Target, a DUF3467 domain-containing protein from Pseudomonadota: MTDSKTDQTEEPRAPRTPQGTVSPGQVKFNTDQLKSTYCNVCNGSSTREEVVINFGVNENWDMGGKKLEVDLHHRIVMSPFAAKRLRDMINRLIDEHETRYGKLEG

Starting minibinder: GTLEEDVLRALGPGASEEARAYVRALVDVSLDVIEEIEAEGDPGVRANMKSVLLQVIHNHLGKVSNKAYRVFKRRVEEILQ

Folding the sequences together gives this model.
Amino acid sequence: MTDSKTDQTEEPRAPRTPQGTVSPGQVKFNTDQLKSTYCNVCNGSSTREEVVINFGVNENWDMGGKKLEVDLHHRIVMSPFAAKRLRDMINRLIDEHETRYGKLEG
Amino acid sequence: GTLEEDVLRALGPGASEEARAYVRALVDVSLDVIEEIEAEGDPGVRANMKSVLLQVIHNHLGKVSNKAYRVFKRRVEEILQ
Repeated sequence: MTDSKTDQTEEPRAPRTPQGTVSPGQVKFNTDQLKSTYCNVCNGSSTREEVVINFGVNENWDMGGKKLEVDLHHRIVMSPFAAKRLRDMINRLIDEHETRYGKLEG
Repeated sequence: GTLEEDVLRALGPGASEEARAYVRALVDVSLDVIEEIEAEGDPGVRANMKSVLLQVIHNHLGKVSNKAYRVFKRRVEEILQ
């Protein structure tokens, strides 16, 4: 049982010309809802089922301040597998950054 | 030496008195947070509090001296295990 209206006559794998059949599977990114937010502090926790990351910024502090304060403004909840992939992506981005601009200490 | 002494030493002899005063004040408020972390009994909560402290101090102290921040971090890790 196939959707017969969309049967592609697939075939031939002759991609030597631009007019050859293009394989499906390209990833499309829709960014209509994308927001940009600065953060410089995060914390998180995990359970067997979820990894939670809270993002925010530290409040301004001067020498008269009594406390160090942080405002957490976004929480992202993801599966442990998604968090593992996020870790790997961040590691790659930081490796590229350090190759280009020097080692980050911290 | 004390946390303050070690962090000030990492600034080096060329640091301005303004920078030194800033670092002293920042260390003082950090010691209050360290005491709160030491009083916390839950290991997960302690780890989160320590992580946030180090991030916040990096944001403030790293603007003055990355070397001073690295000394601060090492000493805090020694104090809190």

All structures and outcomes here are computed from models of the binding interface, and none is measured.

## Variant 1

What does A25L+Q55H do to the starting binder?

Result: It comes out far behind in the prediction, with no reliable placement on the target. In the parent, binder Ala25 in helix 2 rests against target Trp61 and Met63, while Gln55 in helix 3 touches target Val41 and hydrogen-bonds to the Cys42 backbone. Leucine may crowd the first site, or histidine may miss the bond at the second.

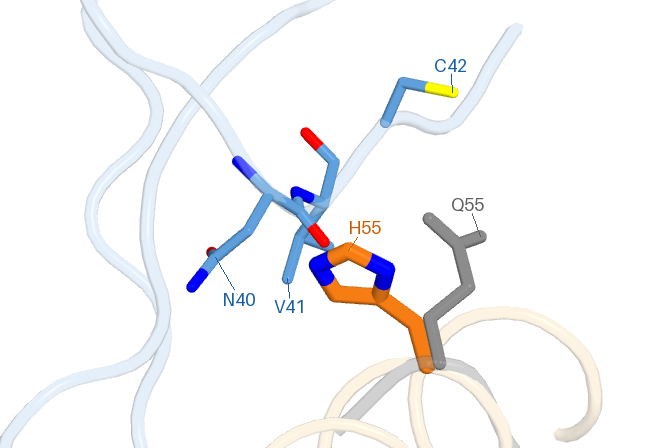
Q55H laid onto the parent's pose near target Asn40, Val41 and Cys42, with the old side chain gray, the new one orange and target residues blue. The close-ups each come from a single predicted structure, whose polar contacts are dashed; the text goes by what most predictions agree on, which may be fewer bonds.

## Variant 2

How does Y22I+Y69R fare?

Result: The pair falls far behind in the prediction, and its position is uncertain. Binder Tyr22 had covered target Trp61 and Met63, and Tyr69 in helix 4 had met target Gly106. Both swaps remove a broad aromatic face, so either could be responsible.

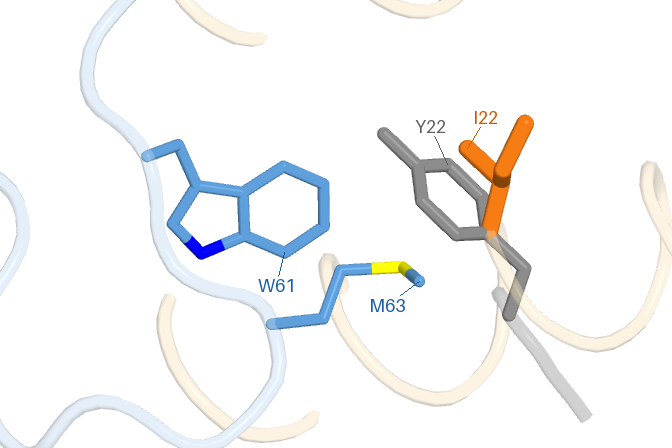
Y22I beside target Trp61 and Met63.

## Variant 3

What happens with L26E+Q55L?

Result: This variant is predicted far behind, without a dependable pose. Glutamate puts a charge where binder Leu26 lay against target Trp61, and leucine cannot make Gln55's side-chain hydrogen bond to target Cys42. Both look like chemical mismatches, though their effects cannot be separated.

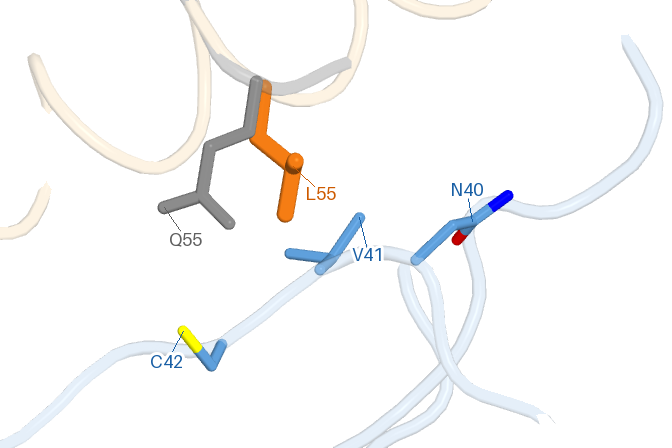
Q55L laid onto the parent's pose near target Asn40, Val41 and Cys42.

## Variant 4

Where does A47R+R70L leave the design?

Result: It comes out ahead in the prediction and becomes the parent, carrying both swaps forward. Binder position 47 in helix 3 has no lasting target contact as either alanine or arginine. In helix 4, Leu70 leans on target Glu105 as Arg70 did, and binder Asn66 gains a hydrogen bond to the Glu105 backbone. Leucine may help this helix settle against the target's C-terminal tail, but neither swap can take the credit alone.

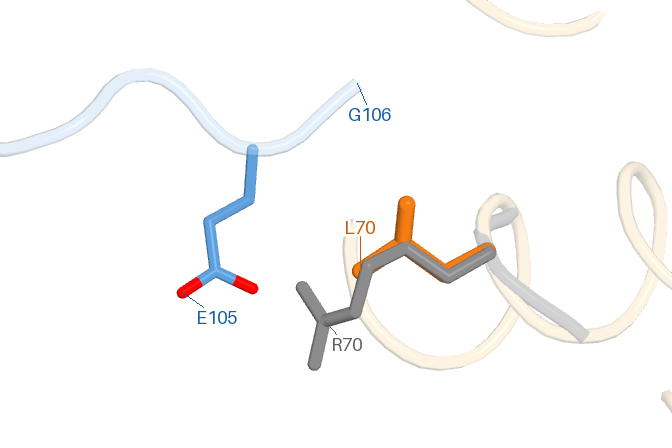
R70L beside target Glu105 and Gly106.

## Variant 5

What comes of V29I+S65V?

Result: The prediction puts it far behind the parent. Binder Ile29 in helix 2 meets target Trp61, Lys66, Lys67 and Leu68, just as valine does, and loop position 65 stays clear of the target. Binder Lys73 loses its hydrogen bond to the target's Gly106 backbone, but the contacts at the swapped sites do not explain so large a drop.

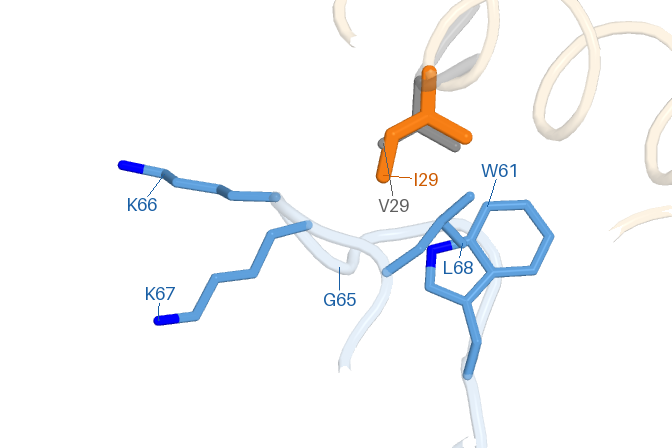
V29I among target Trp61, Gly65, Lys66, Lys67 and Leu68.

## Variant 6

How does Q55N+K73R compare with the parent?

Result: It lands far behind in the prediction and cannot be placed with confidence. Binder Gln55 and Lys73 had bonded to the target backbone at Cys42 and Gly106, respectively. Asparagine keeps the amide but shortens its reach, while arginine keeps the charge but changes its shape. Similar chemistry may not suffice when a hydrogen bond needs precise geometry.

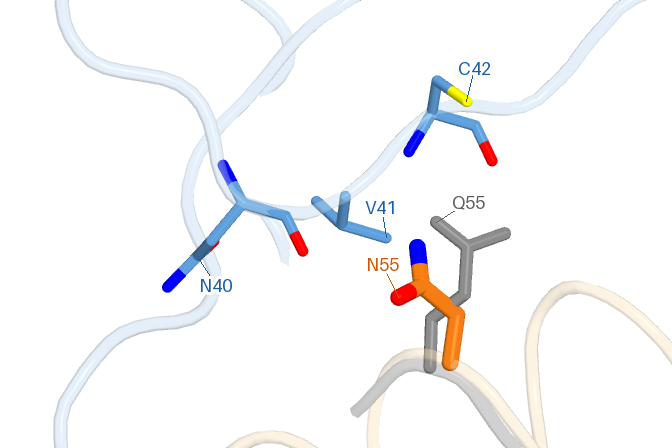
Q55N near target Asn40, Val41 and Cys42.

## Variant 7

What is the effect of N66Q+Y69K in helix 4?

Result: The variant comes out far behind in the prediction, with no trustworthy pose. Binder Asn66 had bonded to the backbone of target Glu105, and the longer glutamine may overshoot. Tyr69 only grazes target Gly106 in the parent, though its ring could also support the binder's own fold.

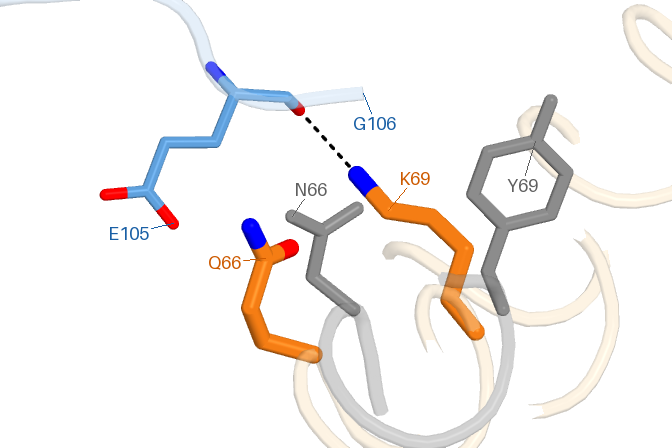
N66Q+Y69K beside target Glu105 and Gly106.

## Variant 8

What does Y22R+V29I do in helix 2?

Result: Together the swaps are predicted far behind. Binder Arg22 merely brushes target Trp61 and Met63, where tyrosine sat firmly, while Ile29 keeps valine's partners. Binder Val52 also loses target Asn43, and Lys73 loses its bond to target Gly106. Losing the aromatic ring is a plausible cause, but V29I may contribute.

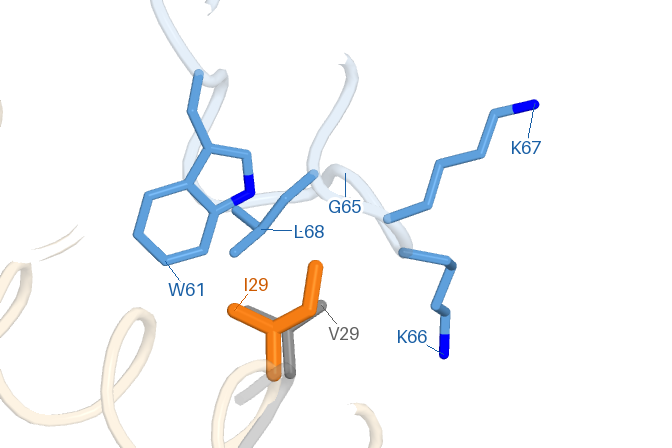
V29I among target Trp61, Gly65, Lys66, Lys67 and Leu68.

## Variant 9

How does the binder respond to N59D+Y69K?

Result: It drops far behind in the prediction, and its placement becomes unreliable. Binder Asn59 in helix 3 had hydrogen-bonded to the Asn40 backbone and to the Asn40 and Asn58 side chains of the target. Aspartate has a similar shape, but is charged and lacks the amide donor. That could disrupt the network, although Y69K, which replaces a light touch on target Gly106, may share the blame.

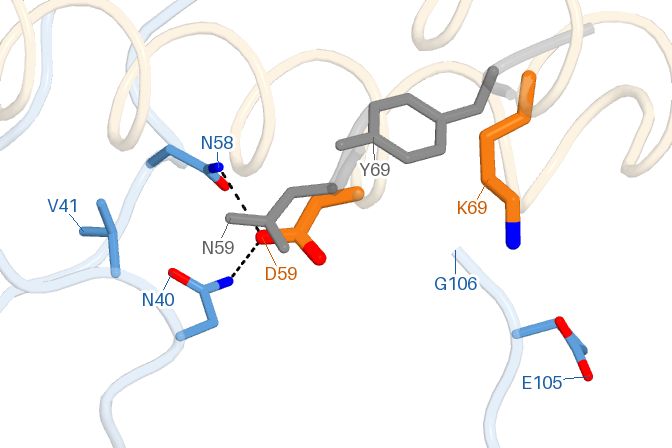
N59D+Y69K with target Asn40, Val41, Asn58, Glu105 and Gly106.

## Variant 10

What does K73A do by itself?

Result: It comes out behind in the prediction. Binder Lys73 in helix 4 had hydrogen-bonded to the backbone of Gly106, the last residue of the target chain, whereas alanine makes no lasting contact. Binder Val52 picks up target Val41, apparently without making up the loss. A long, positive side chain seems suited to this chain end.

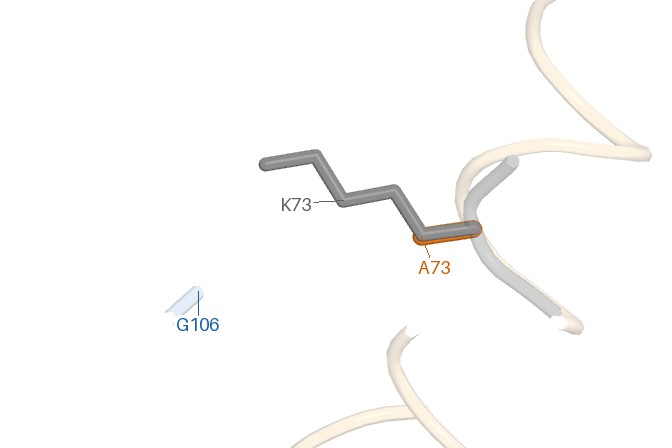
K73A near target Gly106.

## Variant 11

How does A21L+L70E turn out?

Result: The prediction leaves it far behind. Binder position 21 only skims target Met63 with either side chain. Glu70 trades leucine's contact with target Glu105 for a hydrogen bond to the Gly106 backbone. Meanwhile, binder Asn66 and Lys73 lose their bonds to the tail, and Asn59 loses one to target Asn40. Repulsion from the acidic tail could be involved, but A21L is not ruled out.

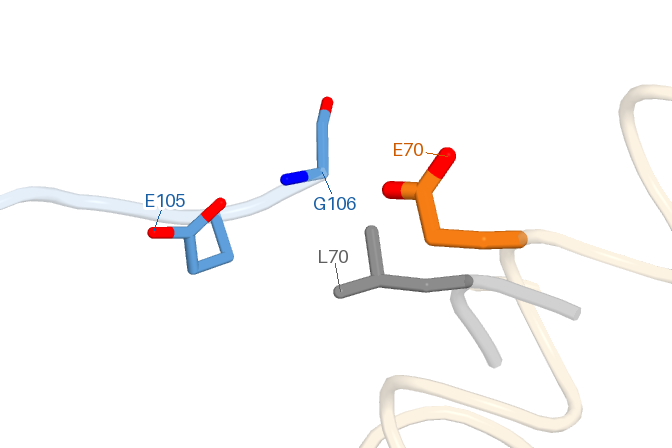
L70E beside target Glu105 and Gly106.

## Variant 12

What follows from L26F+N48F?

Result: This pair finishes far behind in the prediction, with no clear pose. Binder Leu26 had fitted against target Trp61, where a rigid ring may be awkward. Binder Asn48 in helix 3 had bonded to the target's Gly44 backbone in the starting design, which a phenylalanine side chain cannot do. Either swap could matter.

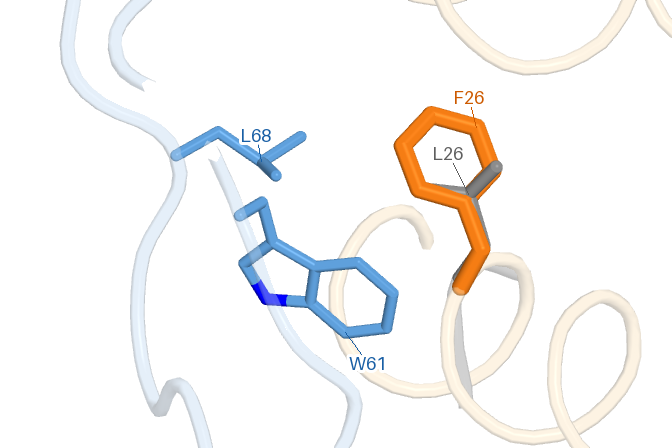
L26F near target Trp61 and Leu68.

## Variant 13

What about L26Y alone?

Result: Tyrosine comes out behind leucine in the prediction. Binder Tyr26 still touches target Trp61, but binder Tyr22 and Ala25 lose that tryptophan, and Val29 loses target Lys67. New contacts from binder Val33 to target Leu68 and binder Val52 to target Val41 do not compensate. The larger ring seems to push its neighbors away from their shared partner.

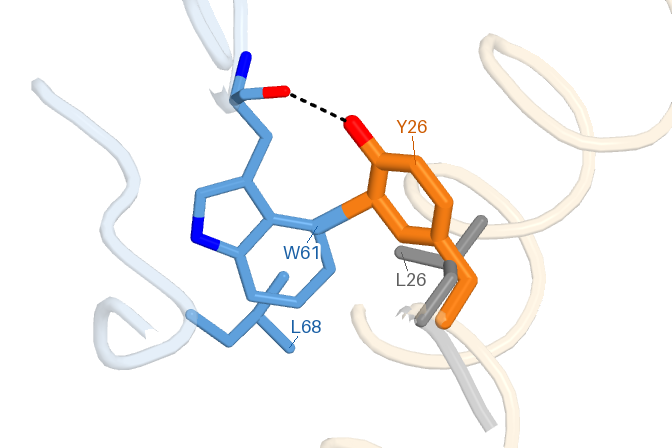
L26Y near target Trp61 and Leu68.

## Variant 14

How does Y22R fare on its own?

Result: This single swap is predicted far behind the parent. Binder Arg22 keeps target Met63 but loses Trp61. Farther away, binder Val52 shifts from target Asn43 to Val41, Asn59 sits less closely against target Asn58, and Asn66 loses its bond to target Glu105. The tyrosine ring probably suits this hydrophobic patch better than a flexible, charged chain, and may steady the whole pose.

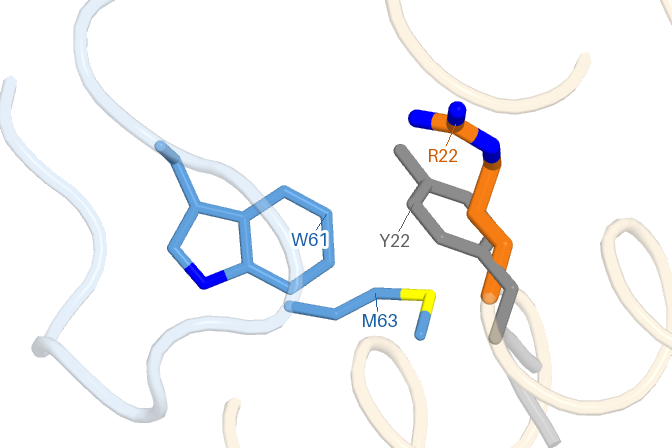
Y22R beside target Trp61 and Met63.

## Variant 15

What does V29Y+L70I bring?

Result: It comes out far behind in the prediction. Binder Tyr29 keeps target Lys67 and Leu68 and adds a hydrogen bond to the Leu68 backbone, but gives up Trp61 and Lys66. Ile70 retains leucine's contact with target Glu105, while binder Val52 loses target Asn43. Tyrosine may be too large for valine's niche, though L70I could also carry a cost.

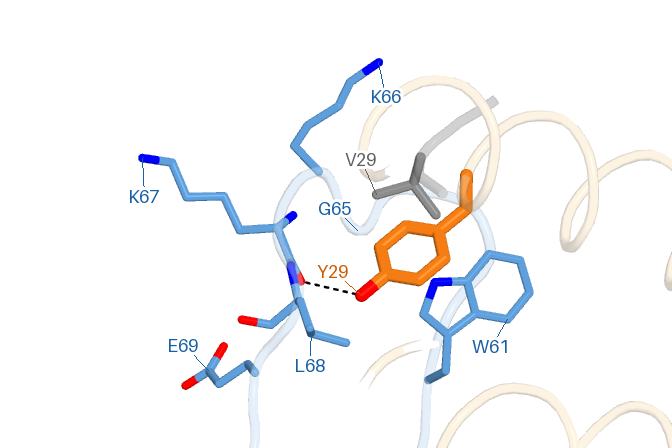
V29Y among target Trp61, Gly65, Lys66, Lys67, Leu68 and Glu69.

## Variant 16

Where does N48K+V56M stand against the parent?

Result: It stands far behind in the prediction, with its pose in doubt. Lysine replaces the short amide of binder Asn48, which bonded to the target's Gly44 backbone in the starting design. Methionine lengthens binder Val56, which nestled against target Asn58 and Leu68. Either longer chain could keep helix 3 from lying close.

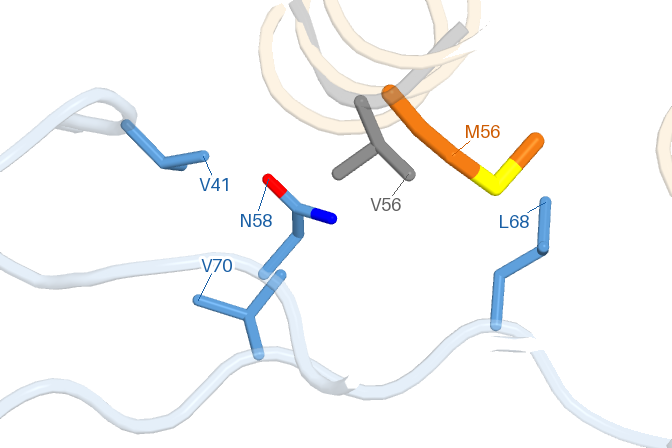
V56M laid onto the parent's pose near target Val41, Asn58, Leu68 and Val70.

## Variant 17

What happens with V56F?

Result: The swap sends the design far behind in the prediction and leaves no reliable pose. Phenylalanine is hydrophobic like valine but much larger, so the space that binder position 56 occupies against target Asn58 and Leu68 is probably too tight for it.

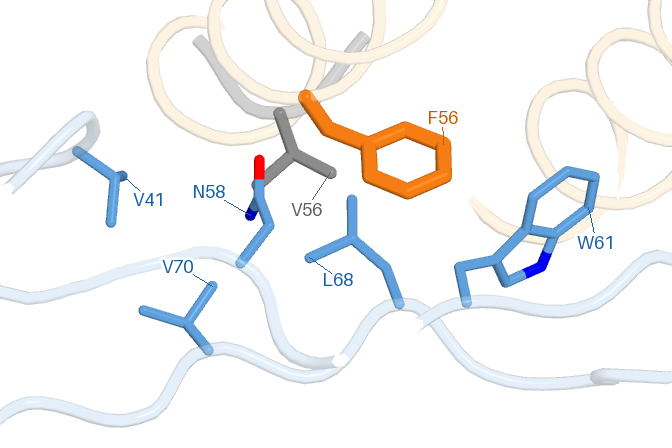
V56F among target Val41, Asn58, Trp61, Leu68 and Val70.

## Variant 18

How does H60I in helix 3 compare?

Result: It moves ahead in the prediction and is carried forward as the new parent. Binder His60 had hydrogen-bonded to target Asn58, whereas Ile60 lies against target Trp61. Binder Asn59 loses some close contact with target Asn58 but keeps its hydrogen bonds. Adding hydrophobic surface beside the tryptophan, which helix 2 already contacts, appears to be worth more than histidine's bond.

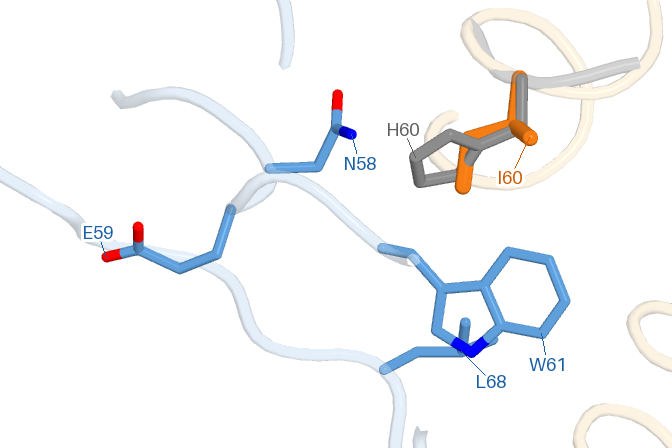
H60I near target Asn58, Glu59, Trp61 and Leu68.

## Variant 19

What does V56P do?

Result: Proline comes out far behind in the prediction. Binder Pro56 keeps target Asn58 and exchanges Leu68 for Val70. Binder Ile57 takes up target Leu68, Tyr22 bonds to the target's Trp61 backbone, and Asn59 regains close contact with target Asn58. These gains do not explain the loss. Proline lacks the backbone NH that a helix needs, so it may distort helix 3.

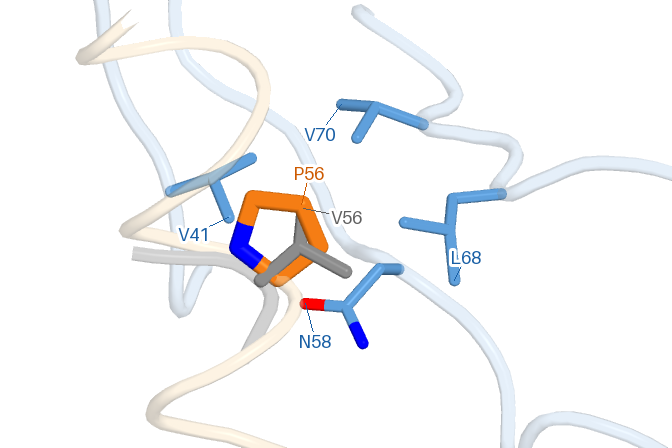
V56P among target Val41, Asn58, Leu68 and Val70.

## The overall best

The best design is variant 18, which carries A47R+H60I+R70L. It comes out far ahead of the start in the prediction, with a confidently modelled interface.

Its sequence: GTLEEDVLRALGPGASEEARAYVRALVDVSLDVIEEIEAEGDPGVRRNMKSVLLQVIHNILGKVSNKAYLVFKRRVEEILQ

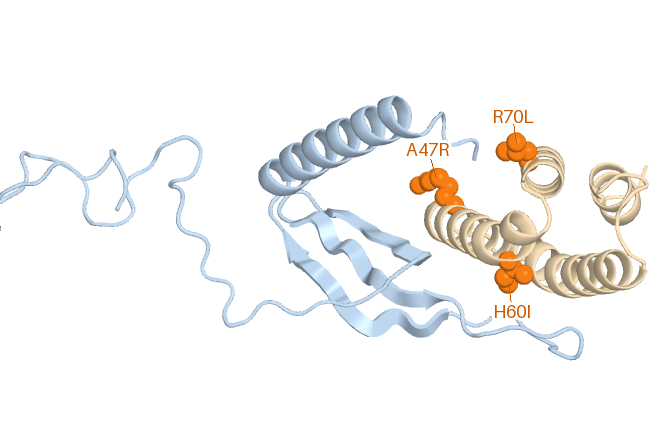
The final complex, with the target pale blue, the binder pale orange and the side chains that differ from the start as orange spheres.

## What does this target want from a binder?

The predictions favor a close hydrophobic fit around target Trp61, Met63 and Leu68. The binder supplies an aromatic ring at Tyr22, small side chains at Ala25 and Val29, and aliphatic ones at Leu26, Val56 and Ile60. Single swaps support tyrosine over arginine at 22, leucine over tyrosine at 26, valine over phenylalanine or proline at 56, and isoleucine over histidine at 60.

Along the target's strands, the favored design uses neutral amides: binder Gln55 bonds to the Cys42 backbone, and Asn59 to Asn40 and Asn58. At the target's tail, binder Asn66 and Lys73 bond to the backbone of Glu105 and Gly106, while Leu70 rests against Glu105 and His58 against Gly106. Of these preferences, only that for Lys73 is tested by a single swap, so the others are less certain.

The predictions argue against extra bulk at binder positions 26 and 56, charge in place of Tyr22, proline within helix 3 and shortening Lys73 to alanine. A new hydrogen bond is no guarantee of better predicted binding, especially when it comes at the cost of the fit around Trp61 or the bonds to the tail.